The target is a DUF448 domain-containing protein from a Clostridiales bacterium, or possibly one domain of it. Its binding site joins a pair of strands and their connecting turn to a neighboring acidic helix and the loop before it.

Target sequence: MTGKKVPMRTCIACRACKEKKDLLRIVKTNEGIVPDASGKLSGRGAYVCYDSVCVAKMKKTKALNRAFSCDVPESVYDGIEEAIKSENKS

Starting antibody Fv: VH: EVQLVESGGGLVQPGGSLRLSCAASGFTVYYYDMHWVRQAPGKGLEWVARIYPAFGVTRYADSVKGRFTISADTSKNTAYLQMNSLRAEDTAVYYCSRTKGVRPNGLPVWGQGTLVTVSS VL: DIQMTQSPSSLSASVGDRVTITCRASQDIDNALAWYQQKPGKAPKLLIYSATTLQSGVPSRFSGSRSGTDFTLTISSLQPEDFATYYCQQLLLLPYTFGQGTKVEIK

Modelled complex:
Amino acid sequence: MTGKKVPMRTCIACRACKEKKDLLRIVKTNEGIVPDASGKLSGRGAYVCYDSVCVAKMKKTKALNRAFSCDVPESVYDGIEEAIKSENKS
Amino acid sequence: EVQLVESGGGLVQPGGSLRLSCAASGFTVYYYDMHWVRQAPGKGLEWVARIYPAFGVTRYADSVKGRFTISADTSKNTAYLQMNSLRAEDTAVYYCSRTKGVRPNGLPVWGQGTLVTVSS
Amino acid sequence: DIQMTQSPSSLSASVGDRVTITCRASQDIDNALAWYQQKPGKAPKLLIYSATTLQSGVPSRFSGSRSGTDFTLTISSLQPEDFATYYCQQLLLLPYTFGQGTKVEIK
Repeated sequence: MTGKKVPMRTCIACRACKEKKDLLRIVKTNEGIVPDASGKLSGRGAYVCYDSVCVAKMKKTKALNRAFSCDVPESVYDGIEEAIKSENKS
Repeated sequence: EVQLVESGGGLVQPGGSLRLSCAASGFTVYYYDMHWVRQAPGKGLEWVARIYPAFGVTRYADSVKGRFTISADTSKNTAYLQMNSLRAEDTAVYYCSRTKGVRPNGLPVWGQGTLVTVSS
Repeated sequence: DIQMTQSPSSLSASVGDRVTITCRASQDIDNALAWYQQKPGKAPKLLIYSATTLQSGVPSRFSGSRSGTDFTLTISSLQPEDFATYYCQQLLLLPYTFGQGTKVEIK
């Protein structure tokens, strides 16, 4: 039977609902804020489209600060932006 | 418990290359902004480079862009500064340093420094 | 680039004096400022972070304050071990510039 559900998540910037595999997951762990390509890291997750418009909006609004309830390092936002650029060029 | 130990400094001719290492203990470099800061003899402090290893994002001072590369090897818990096309003005003690974690505006952890001398 | 103008460049003071060092940013940096102490031949030591917060293990005679783009490090009663050079650093925008330093000499 076709009862397997495809996991869906909402982009933090544009609120589009997409398959989890099509979004970049960012996790706040007890140690720090990291990307999660596997989808298996424990912690509070946030998701963003591989789209420069979404990333720009997320940086401008500091959306991760709200989602993680902390001041998020500029390096995290820069890293997400660079990850999106790298993925889109390939 | 938290420590940074720099190594790899030495005497090098202009145009030469050197790789500095910053071995970390007591914490995992993957989760922190790691910095290189230098100090020319008798001079003030100058920020050089930053890496956030979890994302691989790097940033550089204009004086070193294109010549220096900061990197990290999380399996060895070590940050690196590859210095190419060295010039006399790169002569300095090089320190590695770490941020306080999530967004404190300061560098609480420093190594002892390693001296790089660029001289004919 | 954000310029950090530190004053004075040097000073001499007696044990027990109140010492004030100022750092002016060329533009708004919010509270993204740190103060460091450096003794000869040693790495810098963080004293104050986020403009006003005392780093763990730093004596309470050290304090930081902010008024707009003017930042102040105060040593309320100078001790012999406070002979050092002091630096401010902004950490808001790249490059993370330092002030030129203030050398404190004990008479």

Numbering is sequential along each chain. Antibody residues carry VH or VL, and all others belong to the target. All structures were computed, and every effect came from comparing predicted interfaces, not from measurement.

At the start, VH made the contacts. CDR-H1 lay along E31, G32 and V34 and reached S75. CDR-H2 spanned the strands (I26, I33 to P35) and the helix (S75 to E82), while CDR-H3 met the loop at D71 to P73. Each variant was made from, and compared with, the best design so far.

## Variant 1: CDR-H3 and CDR-L2

The first changes were VH R103S and VL T53S. The arginine had rested against D71 and V72 and hydrogen-bonded to the V72 backbone, but lay near the positive K62. The threonine had no lasting contact.

Predicted binding was greatly improved, and both changes were kept. VH S103 only grazed D71, and VL S53 stayed clear of the target. Relief of repulsion from K62 may have outweighed the lost contacts, though neither change was tested alone.

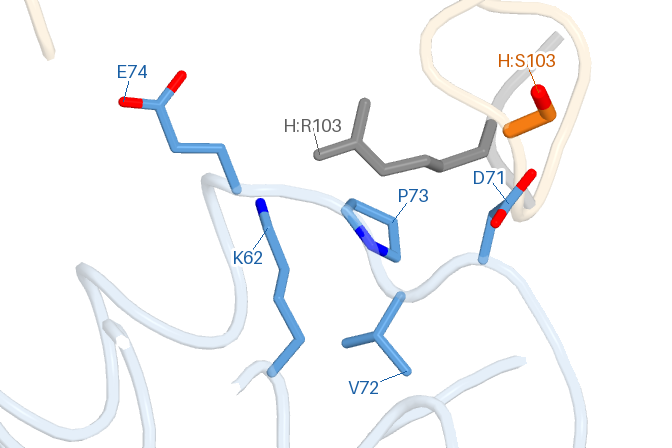
VH R103S is shown with K62 and D71 to E74, with the old side chain gray, the new one orange and target residues blue. The close-ups each come from a single predicted structure, whose polar contacts are dashed; some don't hold up in repeat predictions, and the text doesn't count them.

## Variant 2: CDR-H2 and CDR-L3

This variant combined VH R50G/F55Y with VL Y96F. VH R50 had formed salt bridges with E74 and D78 and a hydrogen bond to S75. VH F55 had nestled among I26, V34, P35, V76, G79 and I80, while VL Y96 brushed E74.

Predicted affinity fell sharply, and no reliable pose emerged. Glycine cannot pair with the helix's acids, and tyrosine would bring a hydroxyl into a nonpolar pocket. Either could have contributed.

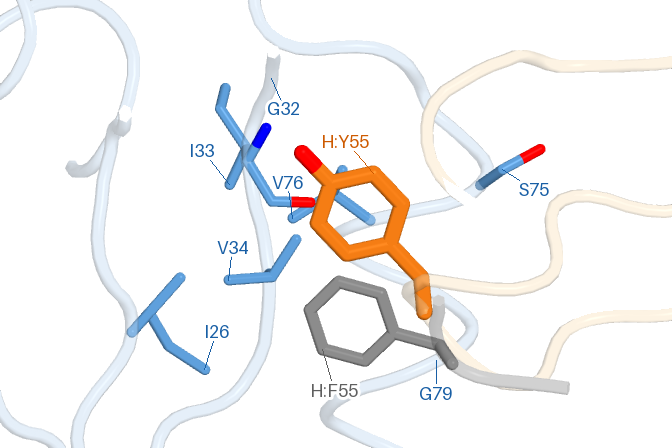
VH F55Y is laid onto the earlier pose, near I26, V34, V76 and G79.

## Variant 3: VH 59 and 102

VH R59P/V102S replaced an arginine salt-bridged to D78 and E82 and a valine that now leaned on C70.

The variant was predicted to bind worse. The proline made no lasting contact, the serine only skimmed D71, and VH V57 lost touch with S75. Giving up both charge pairing and nonpolar contact probably accounted for the decline.

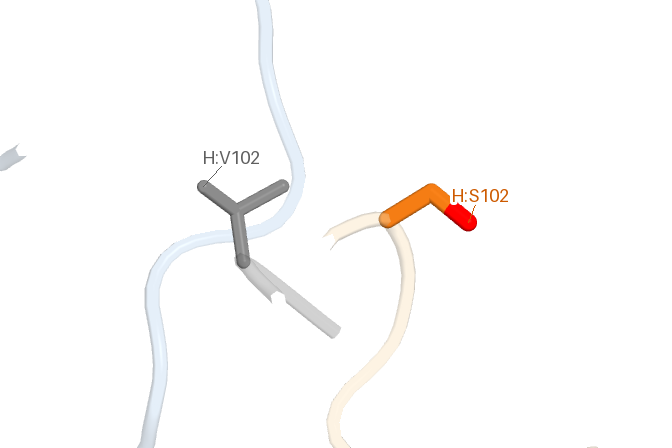
VH V102S is shown with the old binder laid onto the new pose and no target residue close enough to draw.

## Variant 4: Within CDR-H2

In VH R50F/Y52L, one change removed the arginine paired with E74 and D78. The other removed a tyrosine that lay against S75 and V76 and hydrogen-bonded to the I33 backbone.

The pair was predicted to destabilize the complex severely, and the antibody could not be placed with confidence. Both new side chains are nonpolar, so presumably neither could replace the lost polar bonds.

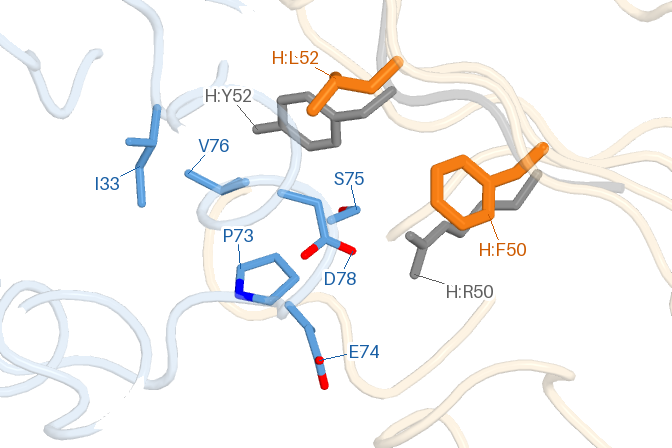
VH Y52L/R50F is shown with I33, E74, S75, V76 and D78.

## Variant 5: Across the VH loops

Next came VH Y30L/A54K/S103G. VH Y30 and VH A54 had both touched V34, and VH S103 had been at the edge of D71.

Predicted affinity decreased steeply, leaving the binding geometry uncertain. A long, charged lysine may fit poorly where alanine met the nonpolar V34, but its effect could not be separated from the others.

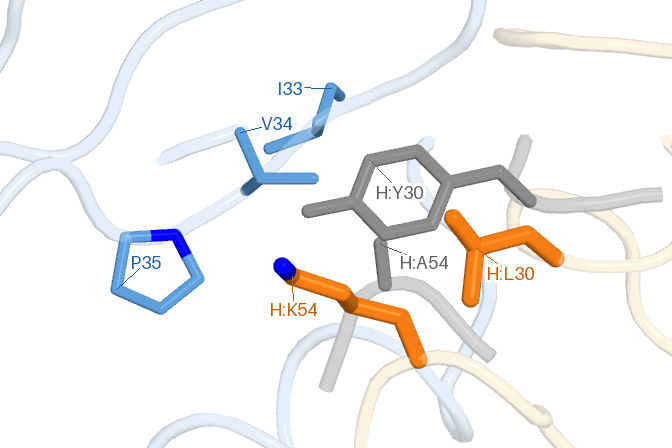
VH A54K/Y30L is shown beside I33, V34 and P35.

## Variant 6: VH 55 and VL 96

VH F55L exchanged the ring between the target's strands and helix for a smaller aliphatic group. It came with VL Y96V, at a tyrosine in light contact with E74.

Predicted binding was greatly reduced. The antibody adopted a different pose, with VH L55 against E31, V34 and L41 and VL V96 off the target. Leucine may have been too small or the wrong shape to anchor the original pocket.

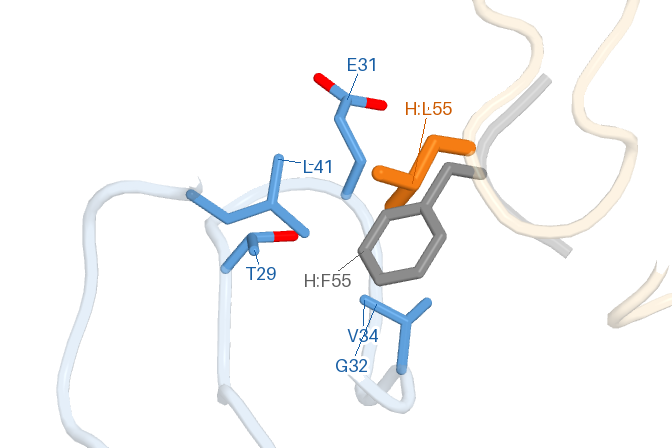
VH F55L is shown near E31, V34 and L41, with the old binder laid onto the new pose.

## Variant 7: The far end of CDR-H2

VH F55R/R59K altered the phenylalanine in the pocket lined by I26, V34 and I80, along with the arginine bridging D78 and E82.

This antibody was predicted to bind far worse and had no dependable pose. Lysine preserved the charge at VH 59, so the likelier cause was the cost of putting arginine among hydrophobic residues.

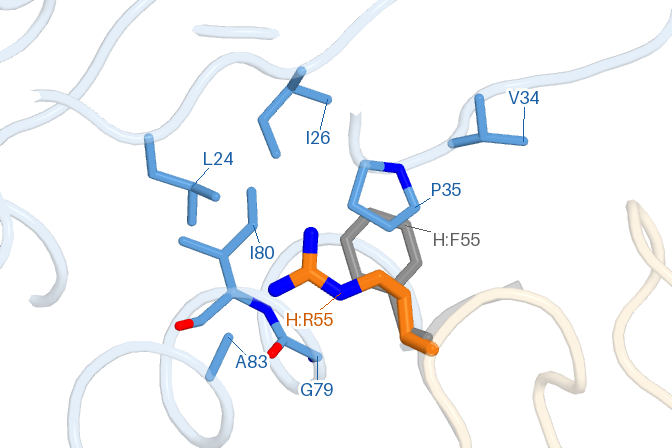
VH F55R is laid onto the earlier pose, near I26, V34, P35 and I80.

## Variant 8: VH 30 and 103

The changes VH Y30R/S103T affected a tyrosine resting on V34 and a serine just reaching D71.

Predicted affinity dropped a long way. VH R30 kept only marginal contact with V34, and VH T103 grazed D71 as serine had. The added positive charge may have been unfavorable, but these modest contact differences did not explain so large a loss.

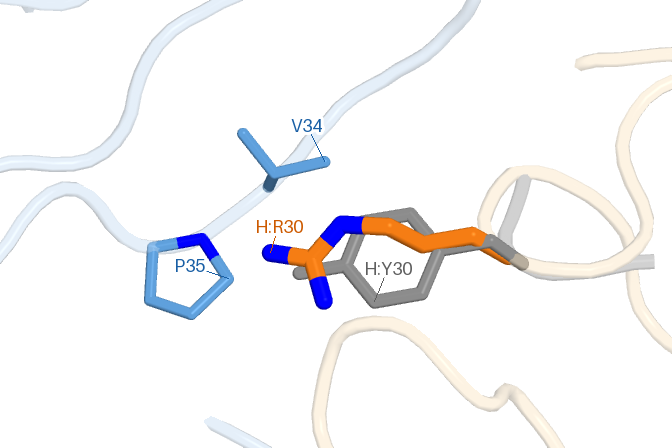
VH Y30R is shown next to V34 and P35.

## Variant 9: Charges in VH

VH D33E/R59Y/S103R lengthened the aspartate hydrogen-bonded to S75 and replaced the arginine paired with D78 and E82. It also restored the original arginine where serine had skimmed D71.

The combination was predicted to destabilize the complex. In a changed pose, VH E33 and VH Y59 made no lasting contacts, while VH R103 hydrogen-bonded to Y50 and formed a salt bridge with E87. These new bonds apparently did not compensate for the lost grip on S75 and D78.

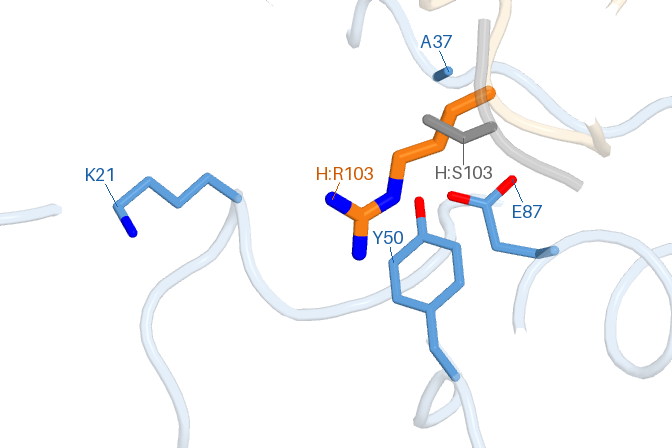
VH S103R is shown near Y50 and E87, with the old binder laid onto the new pose.

## Variant 10: VH 57 and VL 92

VH V57I and VL L92F each added bulk. The valine had sat against S75, D78 and G79, and the leucine had brushed E74.

Predicted affinity decreased. VH I57 kept the valine's contacts and reached E82, VH P104 met D71, and VL F92 still only brushed E74. However, VH R59 lost its salt bridge to E82, perhaps crowded out by the isoleucine.

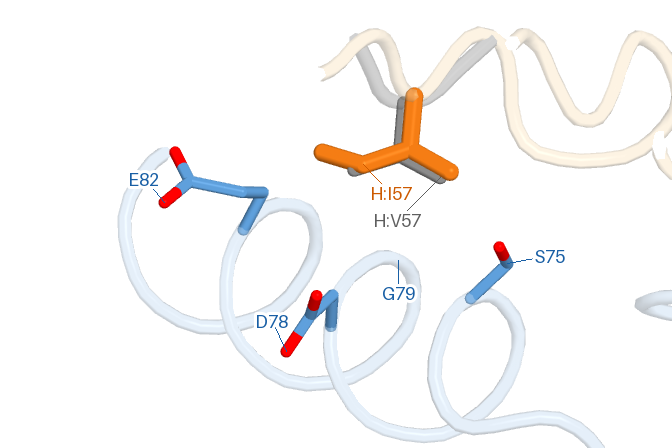
VH V57I is shown with S75, D78, G79 and E82.

## Variant 11: VH 31 and 50

VH Y31N/R50S put small polar residues in place of the tyrosine covering E31, G32 and V34 and the arginine engaging E74, S75 and D78.

Binding was predicted to be much worse, with no trustworthy pose. Serine lacks the reach and charge to pair with the acids, a plausible cause, although the asparagine may also have mattered.

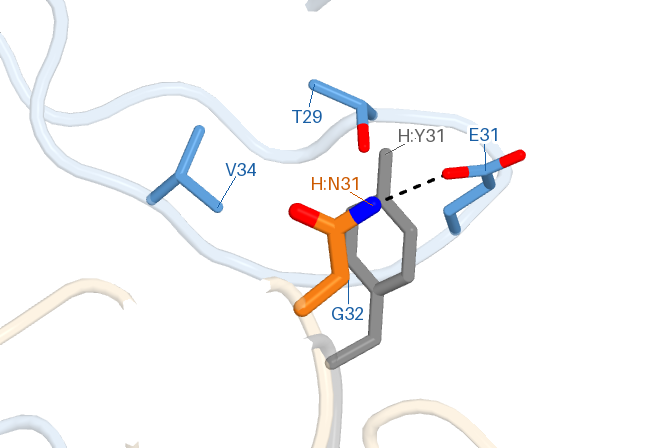
VH Y31N is shown with T29, E31, G32 and V34.

## Variant 12: Within CDR-H1

VH Y30E/Y31T replaced adjacent tyrosines. Both had touched V34, and the second also covered E31 and G32.

Predicted binding was essentially unchanged, and the changes were not kept. VH E30 made only slight contact with V34, while VH T31 stayed against E31 and G32 and hydrogen-bonded to the E31 backbone. That bond may have offset the lost packing. Neither ring appeared indispensable.

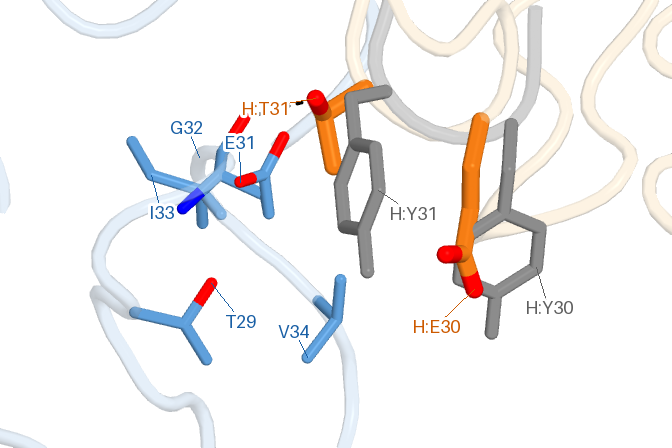
VH Y30E/Y31T is shown along T29 and E31 to V34.

## Variant 13: VH 31 and 52

With VH Y31E/Y52S, the tyrosine over E31, G32 and V34 became an acid. The tyrosine linking the I33 backbone to S75 and V76 became a serine.

Predicted affinity fell heavily. VH E31 hydrogen-bonded to T29 and touched V34, but sat against the target's like-charged E31. VH S52 hardly reached S75. VH V102 gained K28 and G32, yet VH Y30 lost V34, VH V57 lost S75, and VH R50 lost its hydrogen bond to S75. Repulsion and a gap at the center of the interface probably both contributed.

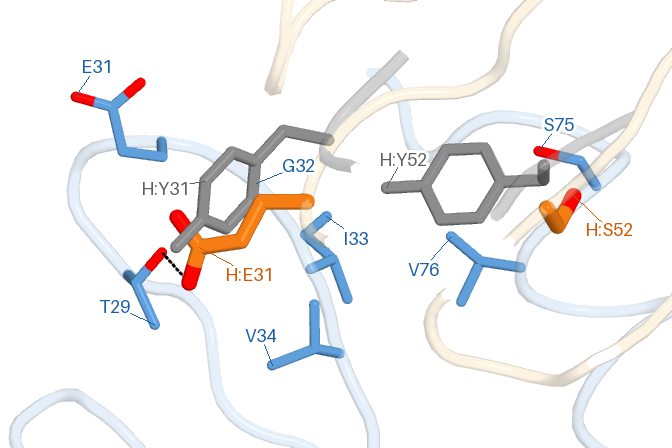
VH Y31E/Y52S is shown with T29, E31, I33, V34, S75 and V76.

## Variant 14: CDR-H3 and CDR-L1

VH V102L was paired with VL A32K. The valine had leaned on C70, and the alanine had no lasting contact.

Predicted affinity rose, and both changes were carried forward. VH L102 lay against E31, G32 and I33, and VL K32 formed a salt bridge with D71, although VH R50 lost its hydrogen bond to S75. The longer side chains seemed to reach unused partners, but their separate contributions were unknown.

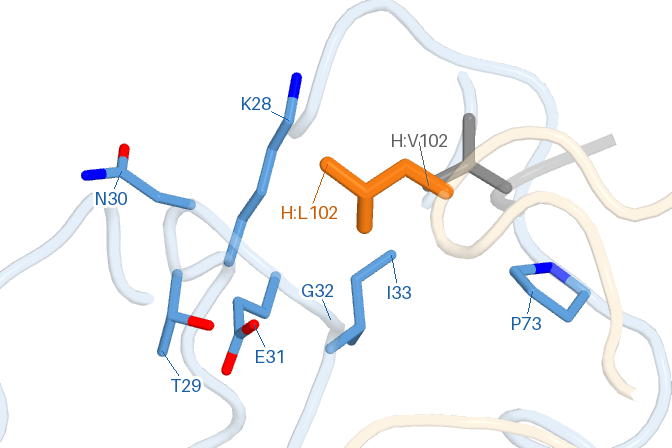
VH V102L is shown with K28 to I33 and P73.

## Variant 15: CDR-H3 and CDR-L3

This variant combined VH K100D/S103H with VL L93G. None of the old residues touched the target consistently in the best design so far.

Predicted affinity stayed about level, so the changes were set aside. The replacements also stayed off the target, though VH L102 gained contact with K28. Their lack of contacts may explain why even a charge reversal was tolerated.

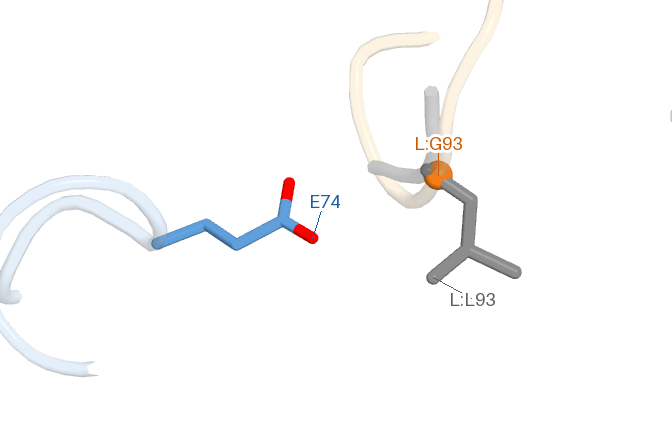
VL L93G is shown near E74.

## Variant 16: Along CDR-H3

Of the residues changed in VH T99S/S103H/N105G, only the asparagine had a lasting contact, a hydrogen bond to D71.

The set was predicted to stabilize the complex and became the best design so far. None of the new residues engaged the target consistently, so their contacts did not explain the gain. Serine and glycine may have let the loop settle more comfortably. The histidine had also appeared in variant 15, with no net benefit there.

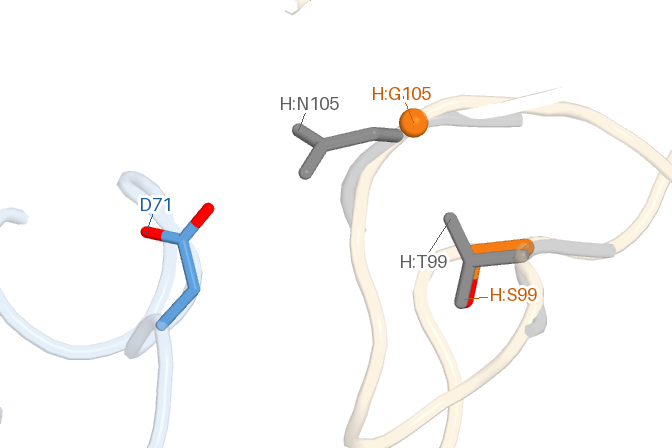
VH N105G/T99S is shown with D71.

## Variant 17: VH 33 and 50

VH D33E/R50K preserved both charges. The aspartate had hydrogen-bonded to S75, while the arginine lay against S75 and formed salt bridges with E74 and D78.

Predicted binding was drastically reduced, and the pose became uncertain. Charge alone was apparently insufficient. Glutamate may overshoot S75, and lysine lacks the broad guanidinium group that can span neighboring acids.

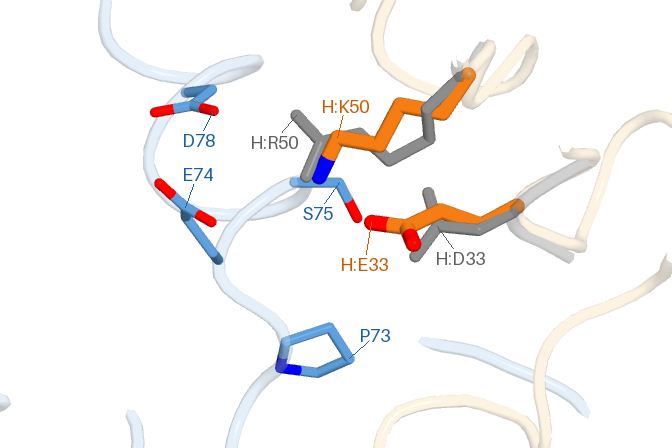
VH R50K/D33E is laid onto the earlier pose, beside P73, E74, S75 and D78.

## What the predictions favored

Variant 16 was the best overall, with a confidently modelled interface and far better predicted binding than the start. Relative to the start, it carried VH T99S/V102L/R103H/N105G and VL A32K/T53S.

Final design: VH: EVQLVESGGGLVQPGGSLRLSCAASGFTVYYYDMHWVRQAPGKGLEWVARIYPAFGVTRYADSVKGRFTISADTSKNTAYLQMNSLRAEDTAVYYCSRSKGLHPGGLPVWGQGTLVTVSS VL: DIQMTQSPSSLSASVGDRVTITCRASQDIDNKLAWYQQKPGKAPKLLIYSATSLQSGVPSRFSGSRSGTDFTLTISSLQPEDFATYYCQQLLLLPYTFGQGTKVEIK

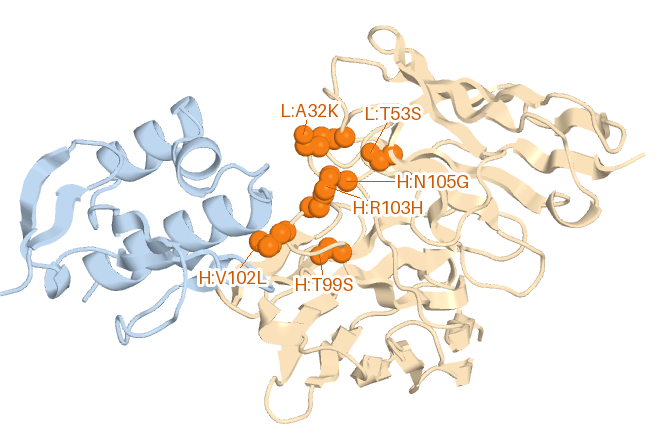
The final complex is shown with the target pale blue, the binder pale orange and the side chains that differ from the start as orange spheres.

Because changes always came in groups, preferences at single positions remained inferences. The predictions favored a CDR-H2 core with phenylalanine at VH 55, in the nonpolar pocket between strands and helix, and tyrosine at VH 52, bonding to the I33 backbone. Small residues, VH A54 and VH V57, flanked the phenylalanine. The acidic helix suited arginines at VH 50, for E74 and D78, and VH 59, for D78, with the short VH D33 bonding to S75.

Around that core, the predictions favored leucine at VH 102 against K28 and E31 to I33, together with lysine at VL 32 opposite D71. In the final model, VH P104 also rested on D71 and P73, and VL Y96 hydrogen-bonded to E74. VH 30 and 31 could do without their rings in at least one combination.

The predictions argued against polar or smaller groups in the VH 55 pocket, an acid facing E31, arginine at VH 103 near K62, and extra bulk at VH 54 or 57. Every variant that replaced VH D33, R50, Y52, F55 or R59 was predicted to bind worse, even when the charges were preserved.